Nanobody variants against a yeast elongation factor 1 gamma homolog

The target is the GST C-terminal domain of a putative elongation factor 1 gamma homolog from Saccharomyces cerevisiae.

Target sequence: DFKTRADILRWESLSNSDFLNEVCEVFFPLIGVKPYNATEFKAARENVDTIVSLYEKRLKKQQYLVCDDHETLADLISAAAFSLGFISFFDETWRSKHPEVTRWFNRVIKSRFFEGEFESFKMCETEMQPIK

Starting nanobody, numbered sequentially along the chain: ELQLVESGGGLVQAGGSLTVSCAASGDIAGIFIMGWSRQAPGKERELVAVIIMFILKNYADTVKGRFTISRDNAKNTLYLQMNSLKPEDTAMYYCAAGQHSRGRSYLHWGQGTQVTVSG

A model of the two together, with the target as the first chain:
């Protein structure tokens, strides 16, 4: 229905623009693709957590971002963006503070849409440090 | 060991189009992100486009609407279609891949392919 389609577009847009941009601002310095800037890095880390709180709040109420009982494209797009965090700076401490997002991510990456590409995926234990 | 080999660079007139390619071979398991960066003489290397987990694409503002990143998973080949090229797009274009194994990420670079936009 129209409400469901609007919700899919809303969560897709958040993930594909605002969230991804901030995650990349953290991720790229961590892997050395972009120079580290302490001010920008700190701001991006804070912005990521602010945005993640929206996901955590939503996922306390239901298993998936749009629907309770099945994934939509919103979950798949969002999980791809979250994967950059889980591989690099959403470490054990971070995950303990965000249990609903973590549980959701582990569920979504098993989707047949990803065609087994997450089979070798392993979350980081300790966050990476930027190359200064 | 993962190897990245770029091709397809060359000379093109302003307003023209060009596609560069990057073939990934060897140890390709665990690649979670691939992308293109470019470096013009005397400038810092800058990100141009990335594709994450074969689905999510992100572009630098300077190329949005003109460049398209894509990946052929069967051939393990990354593409950058560049349209409406400008002289300021002149640069060495480098393919990069982020590879994850045992909780650690490794960044691999190709040797680059030169794109020169005249006019």
């Amino acid at each position: 229905d129209f409400k469901t389609r609007a919700d899919i577009l809303r969560w897709e847009s958040l993930s594909n623009s605002d969230f991804l941009n901030e995650v990349c601002e953290v991720f790229f310095p961590l892997i050395g693709v972009k120079p580290y800037n302490a001010t920008e890095f700190k701001a991006a880390r804070e912005n990521v957590d602010t945005i993640v709180s929206l996901y955590e709040k939503r996922l306390k109420k239901q298993q998936y971002l749009v629907c309770d009982d099945h994934e939509t494209l919103a979950d798949l797009i969002s999980a791809a963006a979250f994967s950059l965090g889980f591989i690099s700076f959403f470490d054990e401490t971070w995950r303990s503070k965000h249990p609903e997002v973590t549980r959701w991510f582990n569920r979504v990456i098993k989707s047949r849409f990803f065609e087994g590409e997450f089979e070798s995926f392993k979350m980081c234990e300790t966050e990476m440090q930027p190359i200064k | 060991e993962l190897q990245l080999v770029e091709s397809g660079g060359g000379l093109v007139q302003a307003g023209g189009s060009l596609t560069v390619s990057c073939a990934a071979s060897g140890d390709i398991a665990g690649i979670f992100i691939m992308g293109w960066s470019r470096q013009a003489p005397g400038k810092e290397r800058e990100l141009v486009a990335v594709i994450i987990m074969f689905i999510l694409k992100n572009y630098a503002d300077t190329v949005k609407g003109r460049f398209t990143i894509s990946r052929d998973n069967a051939k393990n080949t990354l593409y950058l279609q560049m349209n409406s090229l400008k002289p300021e797009d002149t640069a060495m274009y480098y393919c990069a891949a982020g590879q994850h194994s045992r909780g650690r990420s490794y960044l691999h670079w190709g040797q680059g392919t030169q794109v020169t936009v005249s006019g």

All structures here are modeled, and all binding outcomes are predicted from them rather than measured.

The first step, I33R in CDR1, ranks worse than the start. The binder's Ile33 lightly contacts target Phe27, Phe28 and Leu84, and the arginine variant cannot be placed reliably. A charge is probably unwelcome among these nonpolar side chains.

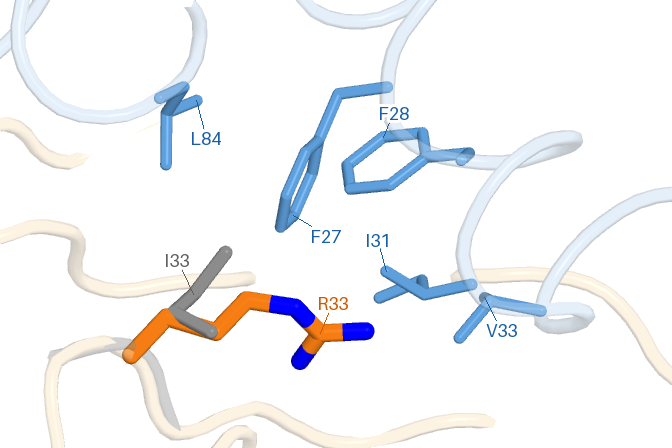
I33R laid onto the earlier pose, with the old side chain gray, the new one orange, and target Phe27, Phe28 and Leu84 among the residues in blue. Throughout, dashed lines are the polar contacts of just the one model drawn; a bond that most other predictions lack is treated as absent in the text.

For F54P/G103E, the predicted effect is negative. Binder Phe54 rests against target Glu117, and binder Gly103 grazes target Lys122; after the swaps, the binding position is uncertain. Proline may distort CDR2, or glutamate may restrict CDR3, but the two effects cannot be separated.

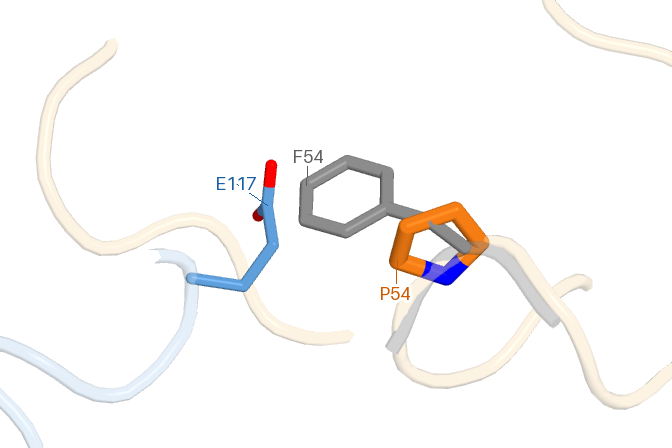
F54P beside target Glu117.

S105H in CDR3 ranks about the same and is not kept. Where serine only brushes target Ile87, histidine hydrogen-bonds to its backbone and packs against it and target Met128. Losses elsewhere may cancel the gain, including the hydrogen bond from binder His100 to the backbone of target Lys122.

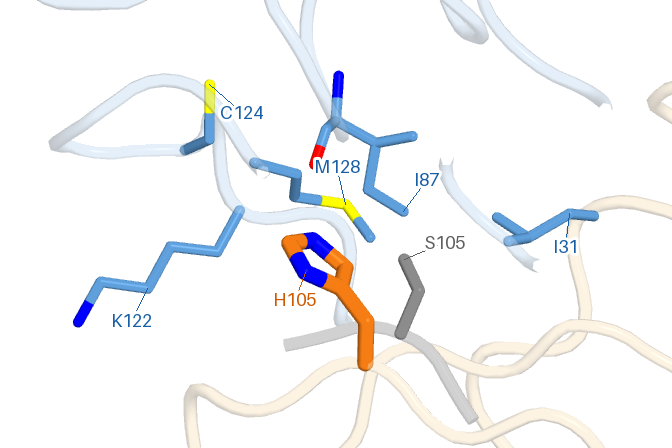
S105H with target Ile87, Lys122 and Met128.

K57Y leaves the ranking essentially unchanged, so lysine stays. Both side chains merely skim target Asn16 and Leu20, which suggests that this CDR2 position contributes little.

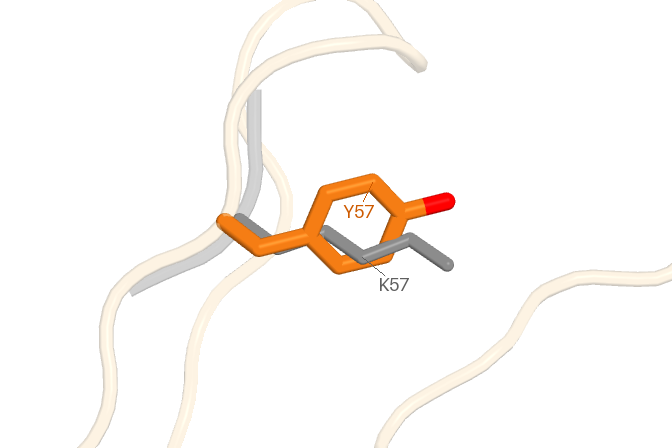
K57Y, with no target residue near enough to draw.

The V50E variant is predicted to bind worse. Valine lies against target Phe28, and with glutamate no dependable complex emerges. Covering a carboxylate with an aromatic ring would strip away its water without supplying a polar partner, a likely reason for the loss.

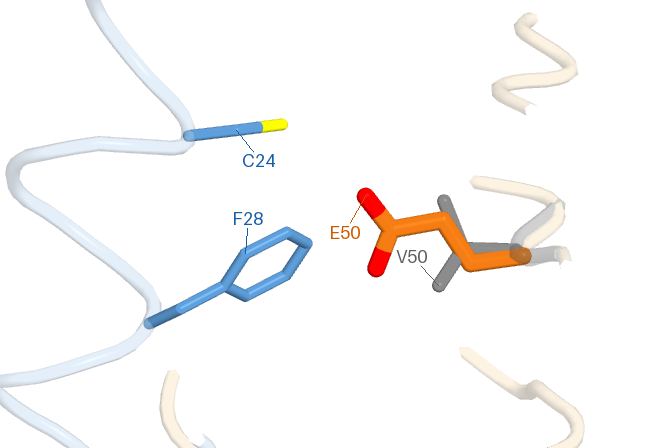
V50E laid onto the earlier pose, near target Cys24 and Phe28.

I52L ranks worse. The binder's Ile52 sits among target Leu20, Ala80 and Leu84, whereas the leucine variant has no well-defined placement. Since the two side chains match in size and are both nonpolar, the position of the branch probably matters here.

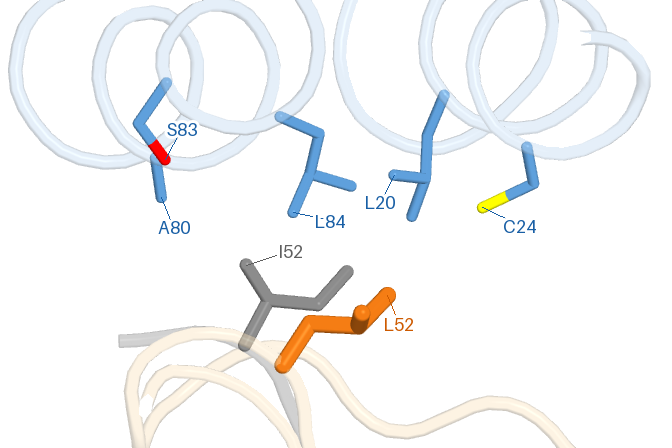
I52L among target Leu20, Ala80 and Leu84.

S105N has a positive predicted effect and becomes the best design so far. Asparagine turns serine's glancing contact with target Ile87 into packing and a backbone hydrogen bond. Histidine makes that bond too, but the smaller amide leaves the binder's other contacts intact, which may explain the difference.

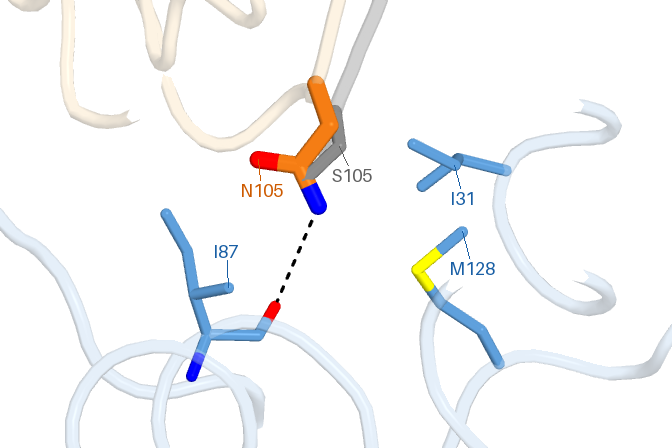
S105N with target Ile31, Ile87 and Met128.

Added to that design, I55M ranks better and is carried forward. Methionine keeps isoleucine's contacts with target Ile77 and Phe113 and also reaches Ala80. Next door, binder Phe54 gains target Phe113 and Phe114, although binder Leu56 and Asn58 lose their packing against target Asn16 and Leu20, respectively. A flexible, unbranched chain seems to let CDR2 settle more closely onto these helices.

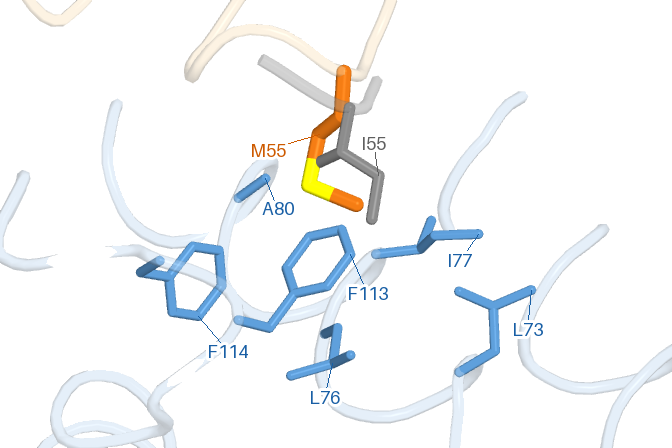
I55M near target Ile77, Ala80, Phe113 and Phe114.

The predicted effect of M53L is neutral, and methionine stays. Leucine covers the same target residues, Ala80 and Phe118, so this spot appears to accept either medium-sized nonpolar chain.

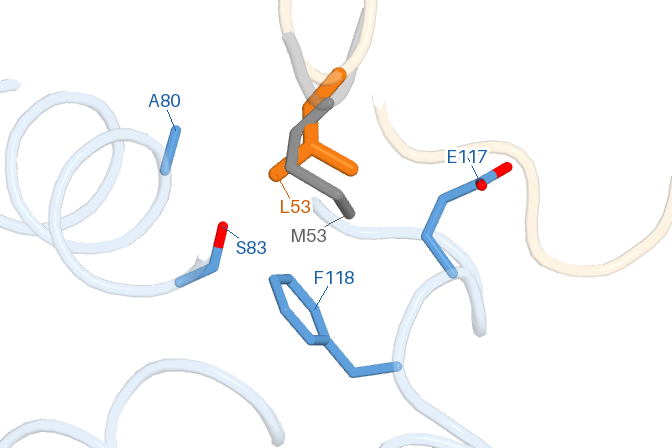
M53L beside target Ala80 and Phe118.

G30A/M55Q ranks far worse than the best design so far. Binder Gly30 has only a faint contact with target Ser120, while binder Met55 engages target Ile77, Ala80 and Phe113; neither replacement holds a consistent contact. Putting a polar amide on that hydrophobic patch is the likelier cause, though neither swap is tested alone.

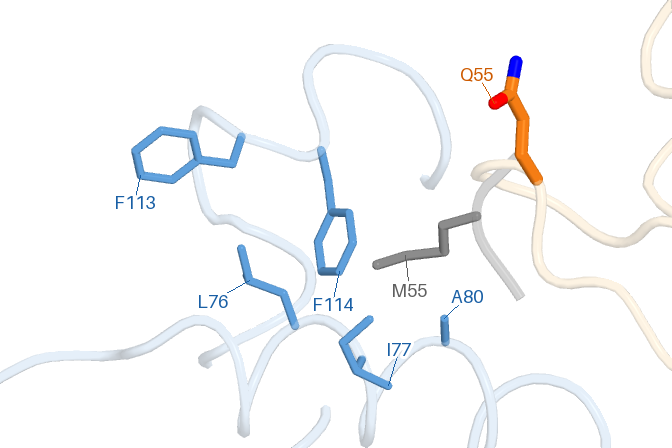
M55Q near target Ile77, Ala80 and Phe113.

With H100Y, the nanobody is predicted to bind worse. Histidine packs against target Ile87, Phe121 and Lys122 and hydrogen-bonds to the Lys122 backbone. Tyrosine keeps target Ile87 and picks up Ser120 but loses the rest, perhaps because its longer side chain puts the polar group out of position.

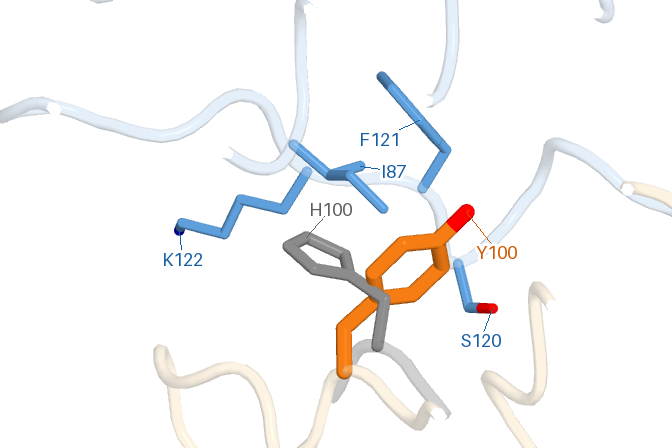
H100Y with target Ile87, Ser120, Phe121 and Lys122.

I52F has a strongly negative predicted effect. Isoleucine fits against target Leu20 and Leu84, and phenylalanine yields no trustworthy bound arrangement. Together with the leucine result, this suggests a snug site where hydrophobicity alone is not enough.

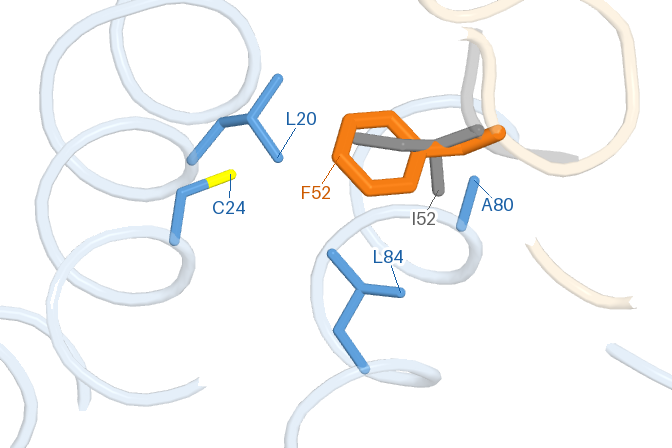
I52F among target Leu20, Cys24, Ala80 and Leu84.

The step F32V/I33M ranks far better, and both swaps join the best design so far. Binder Val32 gives up phenylalanine's contact with target Phe27 but retains Leu84 and Ile87. Binder Met33 packs against target Phe28 and Ile31, where isoleucine hardly reaches the surface. Elsewhere, binder Leu47 gains target Lys34, and binder Asn105 gains target Met128. A smaller residue beside a longer one may suit the contour of this patch, but the credit belongs to the pair.

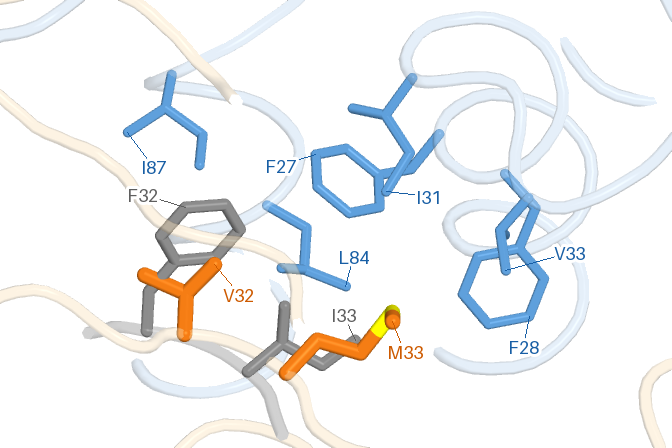
F32V/I33M with target Phe27, Phe28, Ile31, Leu84 and Ile87.

M33S/M53L is predicted to bind far worse. The methionines cover target Phe28 and Ile31, and Ala80 and Phe118, respectively, and the variant cannot be positioned with confidence. Because M53L alone is neutral in an earlier design, suspicion falls on serine, which is probably too short and polar to replace binder Met33.

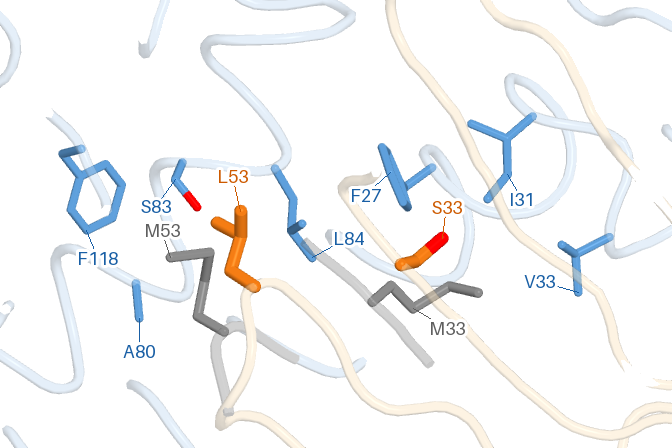
M33S/M53L with target Phe27, Ile31, Ala80 and Phe118.

M53P ranks far worse. Methionine's packing against target Ala80 and Phe118 gives way to an unresolved binding mode. Unlike leucine, proline has little reach and constrains the backbone, so it may disturb the neighboring CDR2 contacts as well.

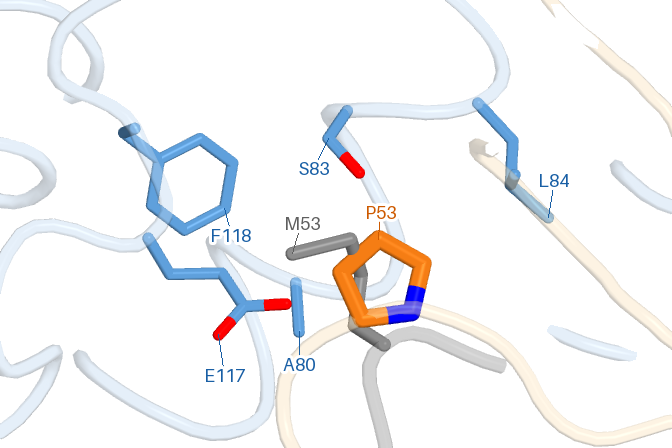
M53P near target Ala80, Leu84 and Phe118.

For M33D/V50W, the predicted effect is strongly negative. Aspartate contacts target Phe27 in place of Phe28 and Ile31. Tryptophan keeps valine's contact with target Phe28 and adds target Val33, but binder Val32 and Ile52 lose target Leu84 and Leu20, respectively. A charge on a nonpolar patch, excess bulk, or both could be responsible.

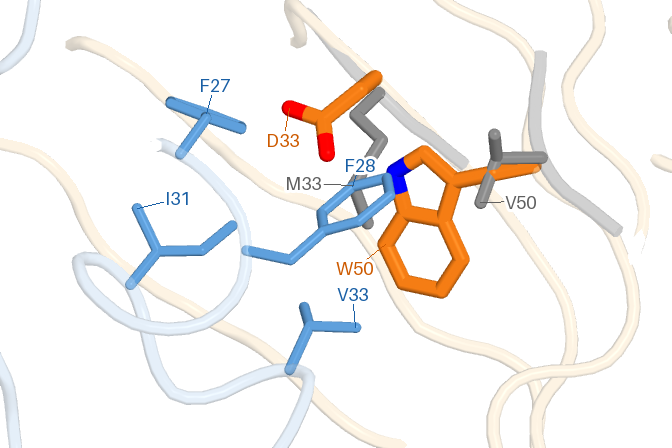
M33D/V50W with target Phe27, Phe28, Ile31 and Val33.

G103L/L107Y in CDR3 is predicted to bind far worse. Leucine reaches target Phe27, Ile31 and Ile87, where glycine only grazes Lys122. Tyrosine trades the packing of binder Leu107 against target Ile31, Gly32 and Val33 for a hydrogen bond to that valine's backbone. Binder Arg104 gains contacts, but binder Asn105 loses its hydrogen bond. The loop appears to rearrange, with the new contacts failing to make up for the old.

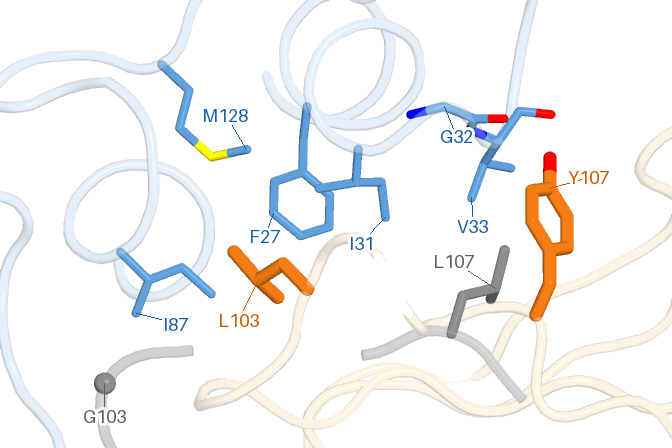
G103L/L107Y, with the earlier binder laid onto the new pose, near target Phe27, Ile31, Val33 and Ile87.

F54V/N105H ranks far worse. Phenylalanine spans target Phe113, Phe114 and Glu117, while valine just reaches Glu117. Histidine keeps target Met128 and finds Phe27 and Ile31, but lacks asparagine's hydrogen bond to Ile87. Lost aromatic packing and the missing bond may both contribute.

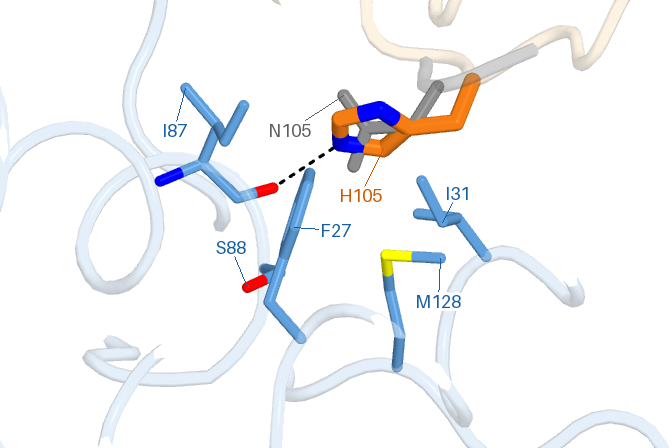
N105H with target Phe27, Ile31, Ile87 and Met128.

The best design overall carries F32V/I33M/I55M/S105N. It ranks far better than the start, and its interface is modeled with confidence.

Its sequence: ELQLVESGGGLVQAGGSLTVSCAASGDIAGIVMMGWSRQAPGKERELVAVIIMFMLKNYADTVKGRFTISRDNAKNTLYLQMNSLKPEDTAMYYCAAGQHSRGRNYLHWGQGTQVTVSG

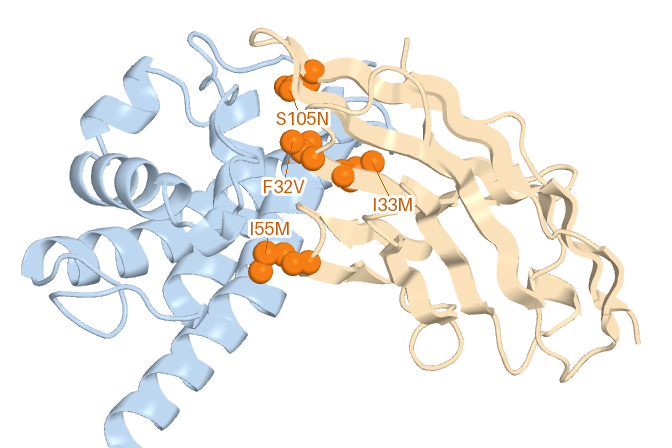
The whole final complex, with the target pale blue, the binder pale orange and the side chains that differ from the start as orange spheres.

The predictions favor a largely hydrophobic binder surface closely fitted to the target's helices. CDR2 carries much of it: compact Val50 on target Phe28, branched Ile52 on target Leu20 and Leu84, methionine or leucine at 53 on target Ala80 and Phe118, aromatic Phe54 on target Phe113 and Phe114, and flexible Met55 on target Ile77, Ala80 and Phe113. In CDR1, they favor small Val32 paired with Met33, which reaches target Phe28 and Ile31.

In CDR3, the preferred residues are His100 and Asn105, which hydrogen-bond to the target backbone at Lys122 and Ile87, and nonpolar Leu107, which covers target Ile31 through Val33. The predictions argue against charged or polar side chains at binder positions 33, 50 and 55, proline at 53 or 54, a changed shape at 52, a smaller residue at 54, and added bulk at 50, 100, 103 or 107, though several of these cautions rest on paired swaps. Extra contacts are not favored when they cost the CDR3 hydrogen bonds.